# Fitting an antibody to a GntR-type helix-turn-helix domain

An arginine projects from the N-terminal loop of the target, the GntR-type helix-turn-helix domain of an uncharacterized transcriptional regulator from the TAR-I ttuE-ttuC' intergenic region of Agrobacterium vitis. The binder, an antibody Fv, meets this arginine with both chains and extends over nearby helices and loops.

Target sequence: AGRVSAAYHAIRNAIRTNVFPPGYQAAEIEIARQLGMSRTPVHEAMARLQEDGLVRILPKKGIIICAL

Starting design: VH: EVQLVESGGGLVQPGGSLRLSCAASGFTISLFRINWVRQAPGKGLEWVGEIDHFLSDGTTHYAESVKGRFTISRDDSKNSLYLQMNSLKTEDTAVYYCARGSGSKIFLGLPNRFEAPWGQGTTVTVSS VL: DIVMTQTPLSLSVTPGQPASISCKSSQSLDDSPDYIFLNWVLQKPGQSPQRLIYEASNRDSGVPDRFSGSGSGTDFTLKISRVEAEDVGVYYCMQSYDFPTFGQGTKLEIK

Backbone model:
């Protein structure tokens, strides 16, 4: 399963601490580089993050951090 | 200067337990993914497991050969991590290294961010 | 697991001559042309491993410029333009795309 859980927690924690503020928009590969991991676990974590209302997936453009 | 120092190796019987330590100096250990890598006598390098940086809540992962028997933990107050090895087998005989992996680029201002230190290793011998 | 295959497994080189080591991975290690999860590690006799090259082609600090790394995707090469006595040891390629795995190692000897 790779580092999907690590990616989920890191992105969630970055959102909670305002390191990724609401409205921040980035490609998944940019987020992966910020976290020191490959893109695959970051991509797989996005579905769960979107279900939690923390991000919105922008097809072919990356993601955007949601307002609480 | 960044350093990692392993300790706790020794001789143990099959089925026994041993705890290895990895102490960091010159950097904050929780900001980086840290790997345990082992080398059996006359053999190559084999990844054992990892503990990820604190932003990932210190998530751990293990090679199939050790899963369920080995546990990695971190003590931030001592800037150290540990490898608890249970149910040891003769094939666990090796020199054990800790090595610094990737950190989060979120902490871009950190000195020595790109360095990849390895410790000197600690020897574990599992024999009857 | 991502399998890393090195060739040759052993090299004997006259001092001053070039050396080349190949590493092939069972899947691509690139997320982009400048984000590649391939490293080269040297273990000199009696010493712990040390990283020489990161992201396929970037030399670590203090590594002589006679060492160069190249490649992308699944095919990677480490070259030493002029081998010196201090280069003796075992060279490993290592991927960090997923949980790390190492090649078998290439033992470099002088002669």
């Amino acid at each position: 399963a790779g580092r999907v859980s690590a990616a989920y927690h890191a992105i969630r924690n970055a959102i909670r601490t305002n390191v990724f503020p609401p409205g921040y928009q980035a490609a998944e590969i940019e987020i992966a580089r910020q976290l020191g991991m490959s893109r695959t676990p970051v991509h797989e974590a996005m579905a769960r993050l979107q279900e939690d209302g923390l991000v919105r997936i922008l097809p072919k453009k990356g993601i955007i951090i949601c307002a609480l | 200067e960044v350093q990692l120092v392993e300790s706790g190796g020794g001789l143990v019987q099959p089925g026994g337990s041993l705890r290895l330590s990895c102490a960091a100096s010159g950097f904050t250990i929780s900001l980086f993914r840290i790997n345990w890598v082992r080398q059996a006598p006359g053999k190559g390098l084999e990844w054992v497991g990892e503990i990820d940086h604190f932003l990932s809540d210190g998530t751990t992962h293990y090679a199939e050969s050790v899963k369920g028997r080995f546990t990695i933990s971190r003590d931030d107050s001592k800037n150290s991590l540990y490898l608890q090895m249970n149910s040891l087998k003769t094939e666990d005989t090796a020199v054990y290294y800790c090595a610094r992996g990737s950190g989060s680029k979120i902490f871009l201002g950190l000195p020595n961010r790109f360095e990849a230190p390895w410790g000197q290793g600690t020897t574990v011998t599992v024999s009857s | 697991d991502i399998v890393m295959t090195q060739t040759p497994l052993s090299l004997s080189v006259t001092p001053g001559q070039p050396a080349s080591i190949s590493c092939k991975s069972s899947q691509s290690l690139d997320d982009s042309p400048d984000y590649i999860f391939l490293n080269w590690v040297l273990q000199k006799p009696g010493q712990s491993p040390q990283r020489l090259i990161y992201e396929a082609s970037n030399r670590d600090s203090g590594v002589p410029d006679r060492f160069s790394g190249s490649g992308s995707g699944t095919d990677f090469t480490l070259k030493i333009s002029r081998v010196e006595a201090e280069d003796v040891g075992v060279y490993y390629c290592m991927q960090s795309y997923d949980f790390p795995t190492f090649g078998q190692g290439t033992k470099l000897e002088i002669k």

All structures here are computed, and each change in binding is a model's judgment of the predicted interface, not a measurement. Binder residues carry H: for the heavy chain or L: for the light chain, and target residues have no prefix. Numbering is sequential along each chain.

At the start, Arg3 forms a salt bridge with H:Glu50. CDR-H2 follows the helix from Ala6 to Asn13, CDR-H3 lies around Gln34, and the light chain covers much of the surface from Ile29 to Thr40.

## H:Leu55Tyr

H:Leu55 in CDR-H2 rests against Ala10 and Asn13. With tyrosine here, the design is predicted to bind more weakly, so leucine stays. The backbone hydrogen bonds survive, but the packing against Asn13 is lost and H:His53 releases Leu35. The ring probably fits this helix face less well.

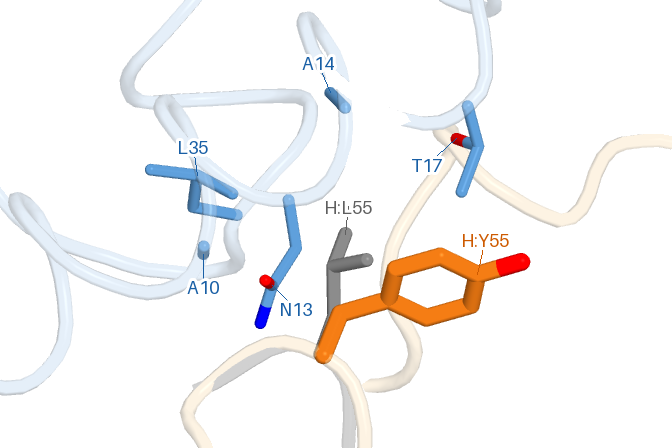
H:Leu55Tyr near Ala10 and Asn13, with the old side chain gray, the new one orange and target residues blue. Each close-up shows one of several predicted models, with close polar atoms joined by dashes; the text follows the consensus of the predictions, so the two can differ.

## H:Arg33Trp

H:Arg33 in CDR-H1 lies against Arg3, despite their like charges, and hydrogen-bonds to the Gly36 backbone. Tryptophan makes the design far less likely to bind, by the model, and is dropped. No reliable complex emerges. A rigid indole may be unable to replace arginine's slender shape and hydrogen bond.

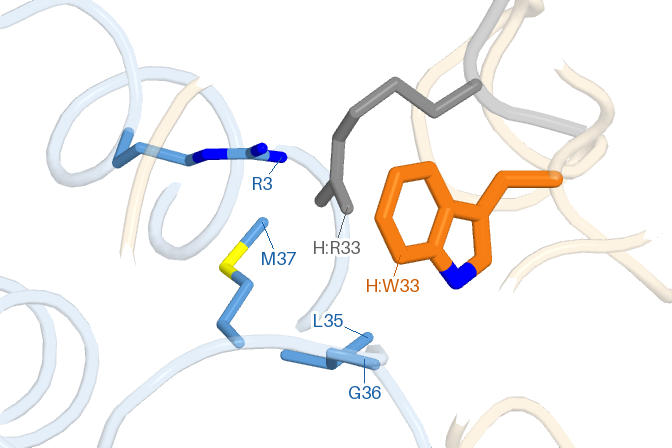
H:Arg33Trp beside Arg3 and Gly36.

## L:Phe99Leu

L:Phe99 in CDR-L3 contacts Gly2 and Arg3. The leucine variant is predicted to bind slightly more tightly and becomes the best design so far. Leucine keeps these contacts, while H:His61 and L:Asp98 gain hydrogen bonds to Gly2, and L:Ser96 to Arg3. A smaller side chain may let the target's N-terminus settle closer.

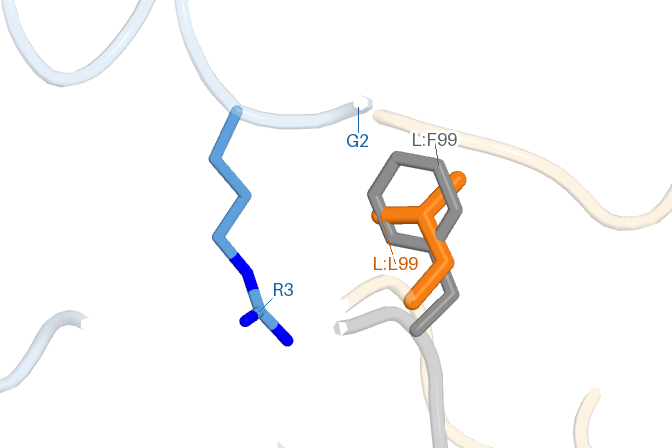
L:Phe99Leu next to Gly2 and Arg3.

## H:Ser56Ala and H:Asp57Gly

In CDR-H2, H:Ser56 touches Ala6, while H:Asp57 contacts His9, pairs with Arg12 and hydrogen-bonds to Asn13. Changed to alanine and glycine, they give a design predicted to bind more tightly, and both mutations are kept. Alanine still meets Ala6, whereas glycine only grazes Asn13. The contacts do not explain the gain, and this design alone cannot assign the credit.

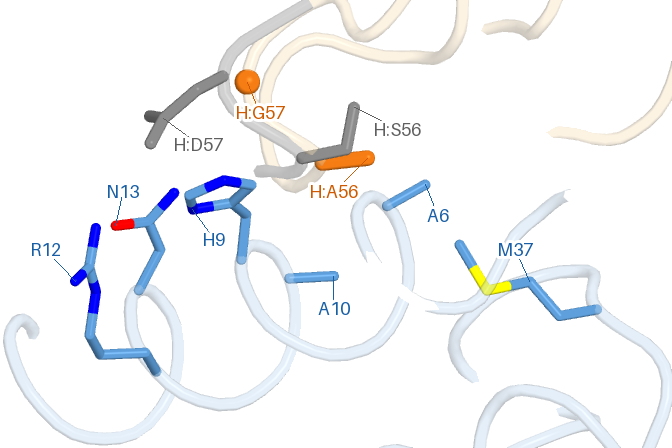
H:Ser56Ala and H:Asp57Gly with Ala6, His9, Arg12 and Asn13.

## H:Leu55Val, H:Ile106Tyr and L:Tyr97Gln

H:Leu55 lies against Ala10, Asn13 and Ala14; H:Ile106 in CDR-H3 against Val19, Phe20 and Gln34; and L:Tyr97 in CDR-L3 against Ser38 and Thr40. With valine, tyrosine and glutamine in their places, predicted binding is far weaker, and none is kept. The model cannot place the binder with confidence. Reshaping several packing surfaces together may be too disruptive, but no single mutation can be blamed.

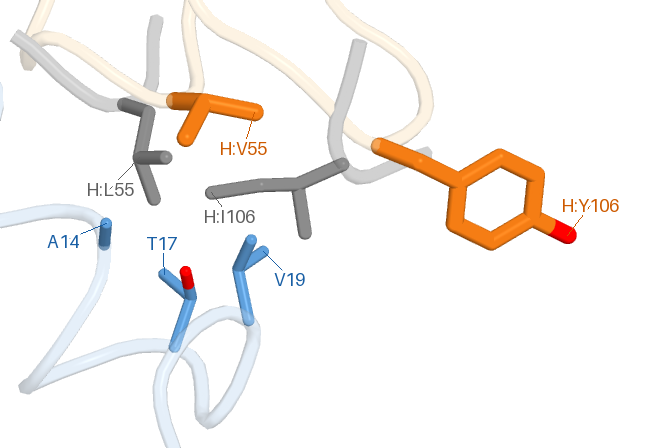
H:Leu55Val and H:Ile106Tyr near Ala14, Thr17 and Val19, with the earlier binder superposed on the new pose.

## H:Ala56Ser

H:Ala56, which touches Ala6, returns to serine while H:Gly57 remains. The design is predicted to bind more weakly, so alanine stays. Serine still reaches Ala6, though H:Ser104 loses its hydrogen bond to Gln34. This isolated change supports a contribution from alanine, perhaps because the target's methyl group suits a nonpolar neighbor better than a hydroxyl.

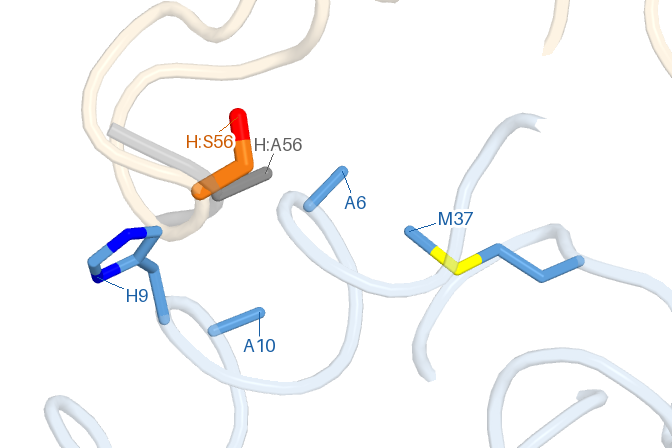
H:Ala56Ser among Ala6, His9 and Ala10.

## H:Ile106Val, L:Tyr97Thr and L:Leu99Asn

These mutations alter H:Ile106 at Val19, Phe20 and Gln34, L:Tyr97 at Ser38 and Thr40, and L:Leu99 at Gly2 and Arg3. By the model, the design is far less likely to bind, and it is set aside. Its placement is too uncertain to yield contacts. Each mutation removes nonpolar surface, a plausible shared cause.

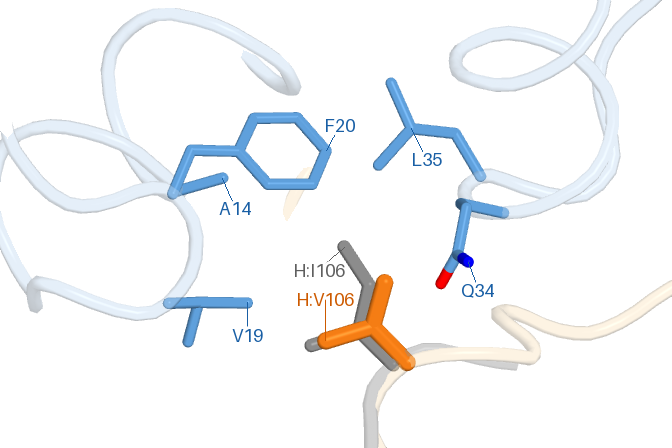
H:Ile106Val with Val19, Phe20 and Gln34.

## H:Ala56Phe

Phenylalanine replaces the small H:Ala56 opposite Ala6. The design is predicted to bind far more weakly, and alanine is retained. No dependable binding arrangement is found. Together with the serine result, this suggests a tight space that suits a methyl group and cannot hold a ring.

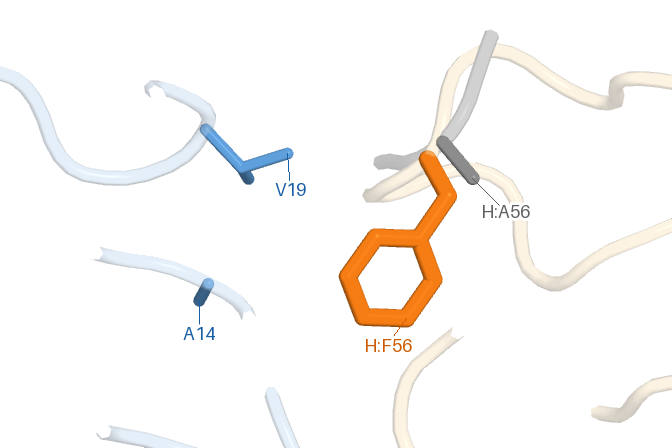
H:Ala56Phe with Ala14 and Val19, the earlier binder overlaid on the new pose.

## L:Asp34Trp

L:Asp34 in CDR-L1 holds the target's Arg33 through a salt bridge and a backbone hydrogen bond. Tryptophan weakens predicted binding and is not kept. The backbone bond persists, but the salt bridge disappears, as does packing at Gln34 and Met37. Loss of the charge pair is the likely cost.

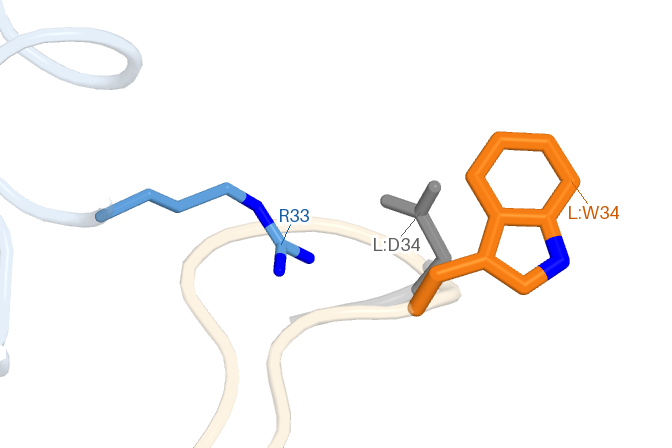
L:Asp34Trp beside the target's Arg33.

## H:Lys105Gln

H:Lys105 in CDR-H3 leans on Gln34, and their backbones share a hydrogen bond. Glutamine leaves predicted binding about the same, so lysine remains. Both interactions persist, which suggests that this position works mainly through its backbone.

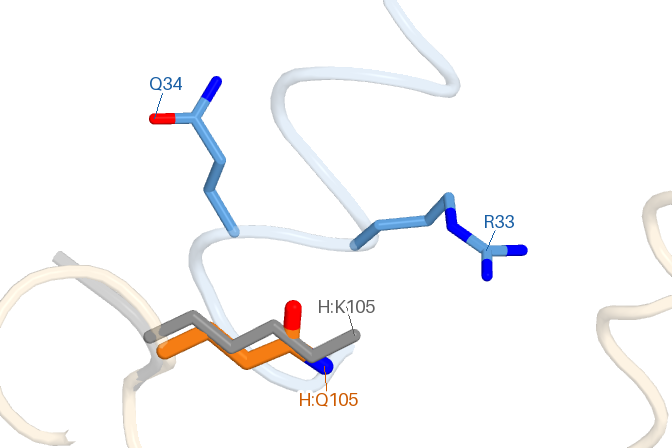
H:Lys105Gln near the target's Arg33 and Gln34.

## L:Tyr97Arg

L:Tyr97 covers Ser38 and Thr40 and hydrogen-bonds to both. With arginine, the design is less likely to bind, by the model, and tyrosine stays. Arginine preserves the hydrogen bonds but loses the packing and brings a positive charge near Arg39. Either effect could outweigh the contacts that H:Glu50 and H:Ile106 gain.

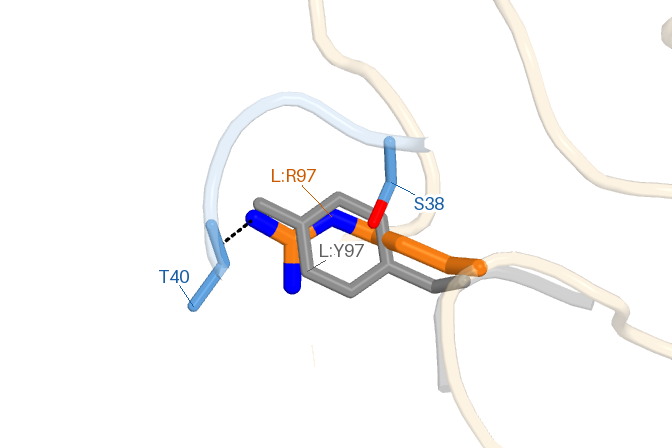
L:Tyr97Arg alongside Ser38 and Thr40.

## L:Phe37Thr

L:Phe37 in CDR-L1 presses against Met37 and Ser38. The threonine variant is predicted to bind far more weakly and is discarded. Threonine makes no lasting contact, and L:Leu99 slips off Arg3. The ring apparently supplies reach and surface that a new salt bridge between L:Glu55 and the target's Arg33 cannot make up for.

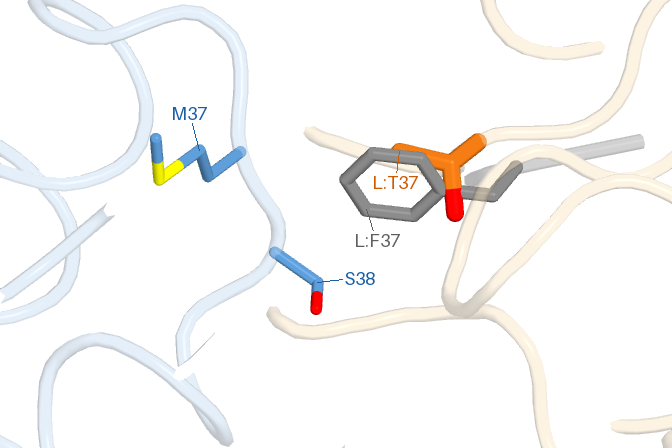
L:Phe37Thr with Met37 and Ser38.

## H:Leu31Tyr, H:Ala56Ser and H:Ser104Pro

H:Leu31 in CDR-H1 has no consistent target contact, H:Ala56 touches Ala6, and H:Ser104 in CDR-H3 hydrogen-bonds to the Gln34 backbone. With tyrosine, serine and proline, predicted binding is essentially unchanged, and the best design so far stands. Tyrosine finds no stable partner, serine keeps Ala6, and proline gives up the hydrogen bond, only skimming Gln34 to Gly36. Since H:Ala56Ser alone is unfavorable, the other mutations may offset it.

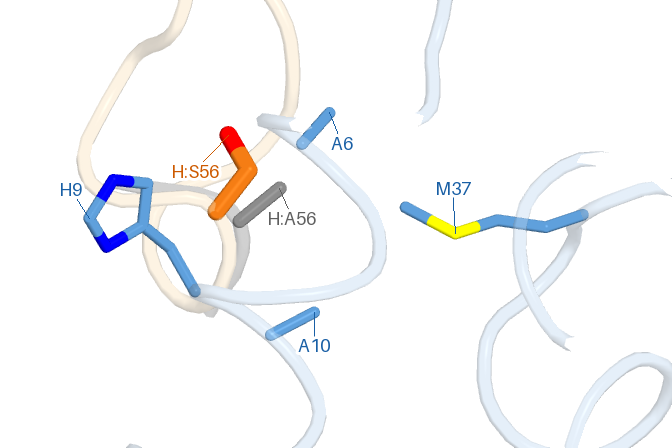
H:Ala56Ser near Ala6, Ala10 and Met37.

## H:Asp52Glu, H:Gly57Asp and H:Ser104Ala

H:Asp52 in CDR-H2 makes only glancing contact with Arg3, Ala6 and Met37, as H:Gly57 does with Asn13, while H:Ser104 bonds to the Gln34 backbone. With glutamate, aspartate and alanine, the design is predicted to bind more tightly, and all three are carried forward.

H:Glu52 forms a salt bridge with Arg3 and touches Ala6, plausibly thanks to its extra methylene. The restored H:Asp57 regains His9 and Asn13. H:Ala104 rests on Leu35, and its neighbors H:Lys105 and H:Ile106 gain backbone hydrogen bonds to the target's Arg33 and Gln34. Any of these changes may contribute.

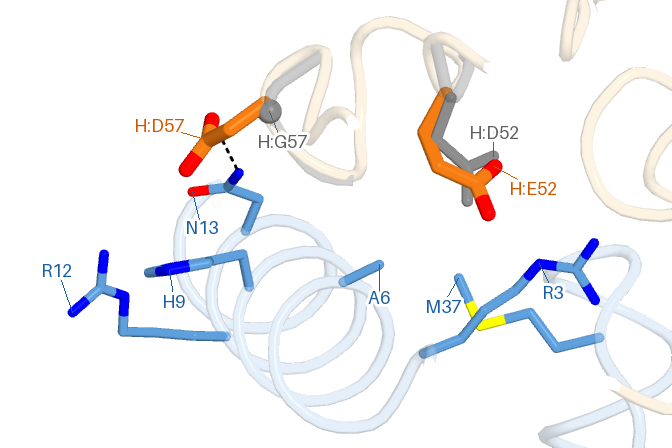
H:Asp52Glu and H:Gly57Asp with Arg3, Ala6, His9 and Asn13.

## L:Pro100Thr

L:Pro100 in CDR-L3 just brushes Arg3. Threonine makes the design slightly more likely to bind, by the model, and is adopted. Its own contact stays marginal, but a backbone hydrogen bond to Arg3 shifts from L:Asp98 to L:Leu99. Removing proline's constraint may let the loop adjust around the arginine.

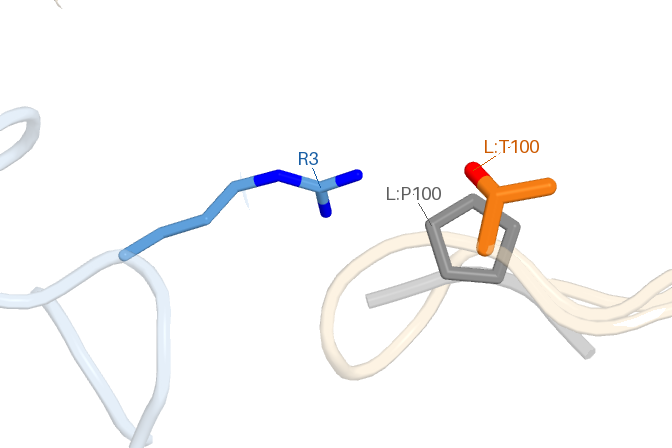
L:Pro100Thr near Arg3.

## H:Glu52Asp and L:Ser96Asp

H:Glu52 pairs with Arg3 and touches Ala6, while L:Ser96 in CDR-L3 offers Arg3 a backbone hydrogen bond. With aspartate at both positions, the design is predicted to bind about as well, and neither mutation is kept. H:Asp52 loses the salt bridge, and L:Asp96 retains the backbone bond. Added negative charge near Arg3 may compensate, or the bridge may matter little.

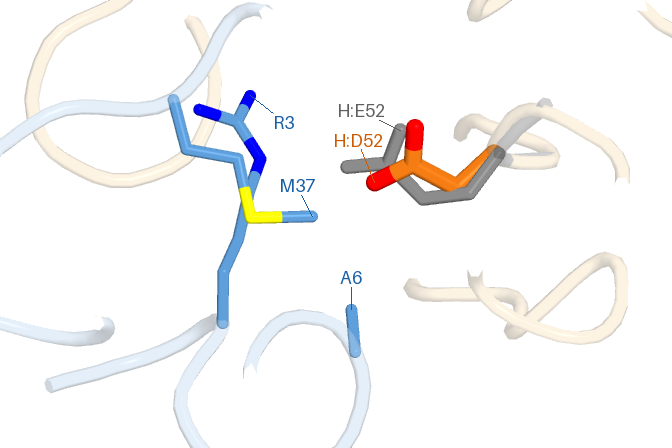
H:Glu52Asp among Arg3, Ala6 and Met37.

## H:Asp57Ser and H:Lys105Leu

H:Asp57 hydrogen-bonds to Asn13, and H:Lys105 holds Gln34 close to the target's positively charged Arg33. Serine and leucine make no clear difference to predicted binding and are not adopted. The contacts with Asn13 and Gln34 survive, and the like-charge encounter is gone. Neither position seems to depend on its charge.

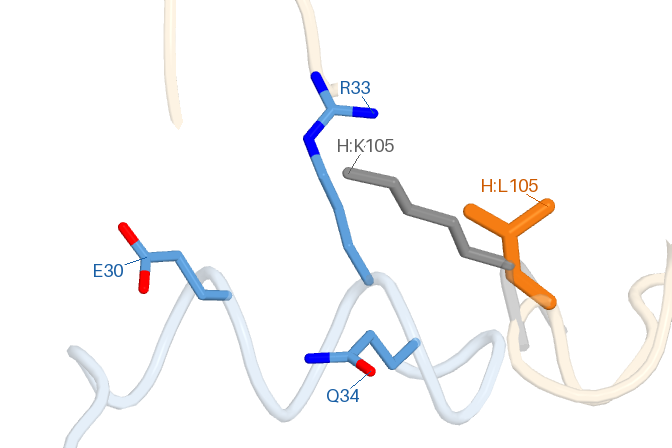
H:Lys105Leu beside the target's Glu30, Arg33 and Gln34.

## H:Glu52Phe and L:Tyr97Arg

Phenylalanine replaces H:Glu52 at Arg3 and Ala6, and arginine replaces L:Tyr97 at Ser38 and Thr40. The design is predicted to bind more weakly and is dropped. Phenylalanine contacts Arg3, Ala6 and Met37 without a salt bridge, and H:Arg33 loses its hold on Arg3 and Gly36. L:Arg97 keeps only its backbone bond to Ser38. Because L:Tyr97Arg is unfavorable alone, phenylalanine's share is uncertain.

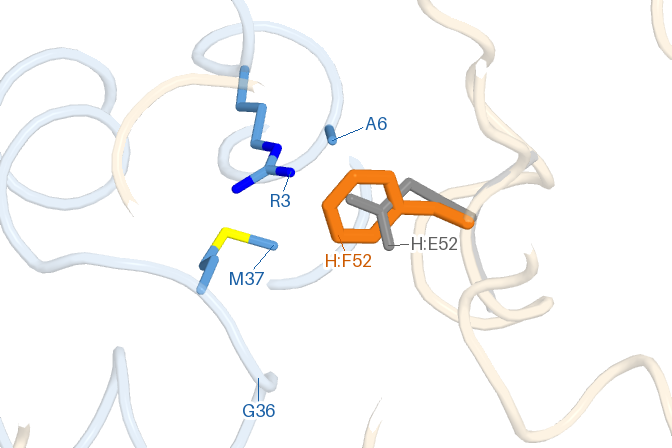
H:Glu52Phe with Arg3, Ala6, Gly36 and Met37.

## H:Leu55Met and L:Thr100Phe

H:Leu55 sits against Ala10 and Asn13, and L:Thr100 lies at the fringe of Arg3. With methionine and phenylalanine, the design is less likely to bind, by the model, and neither is retained. Methionine keeps the packing but loses the backbone bond to Ala10, while phenylalanine remains peripheral. A poorer helix fit or a disturbed CDR-L3 could be responsible.

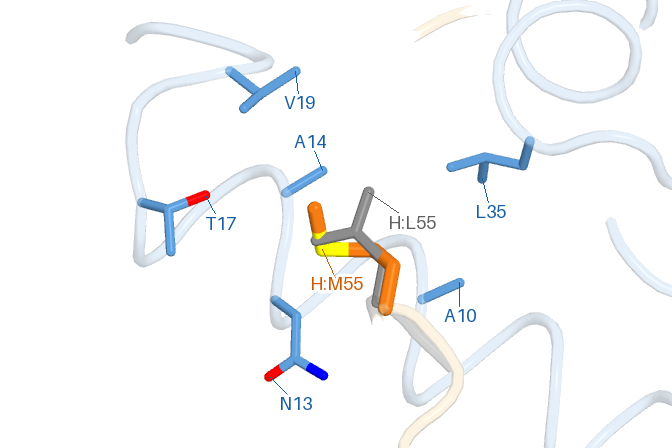
H:Leu55Met near Ala10, Asn13 and Ala14.

## The final design

The best design overall carries H:Asp52Glu, H:Ser56Ala, H:Ser104Ala, L:Phe99Leu and L:Pro100Thr. It is predicted to bind far more tightly than the starting design, and its interface is modelled with confidence.

Final design: VH: EVQLVESGGGLVQPGGSLRLSCAASGFTISLFRINWVRQAPGKGLEWVGEIEHFLADGTTHYAESVKGRFTISRDDSKNSLYLQMNSLKTEDTAVYYCARGSGAKIFLGLPNRFEAPWGQGTTVTVSS VL: DIVMTQTPLSLSVTPGQPASISCKSSQSLDDSPDYIFLNWVLQKPGQSPQRLIYEASNRDSGVPDRFSGSGSGTDFTLKISRVEAEDVGVYYCMQSYDLTTFGQGTKLEIK

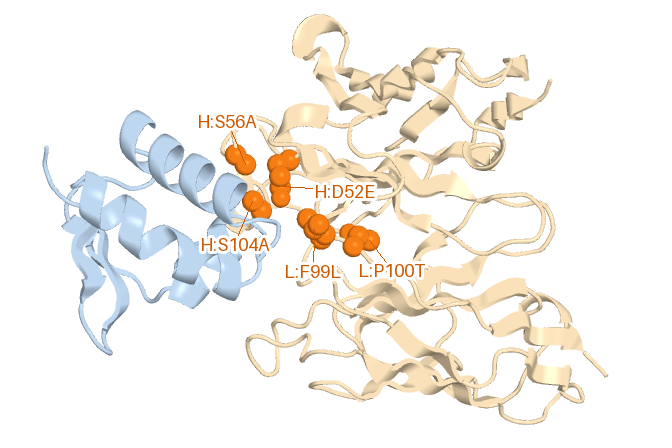
The whole final complex, with the target pale blue, the binder pale orange and side chains that differ from the start as orange spheres.

## What this target wants from a binder

Around Arg3, the predictions favor a combination of acidic side chains and backbone hydrogen bonds. H:Glu50 and H:Glu52 supply the salt bridges, although the separate value of H:Glu52 is unresolved. CDR-L3 supplies the backbone bonds, with small gains from L:Leu99 and L:Thr100. H:Arg33 is worth preserving despite its charge, at least against tryptophan.

Along the helix from Ala6 to Asn13, they favor closely fitting aliphatic groups: H:Leu55 and the small H:Ala56. From Met37 to Thr40, they favor the aromatic rings of L:Phe37 and L:Tyr97, and at the target's Arg33, the carboxylate of L:Asp34. H:Ile106 provides nonpolar contact with Val19, though it is never tested alone. Positions H:57 and H:105 appear tolerant of varied side chains.

The changes to avoid, by these predictions, are large rings at H:33, H:55, H:56 and L:34, a small polar residue at L:37, arginine at L:97 near Arg39, and reshaping H:106 and L:97 together with another packing position.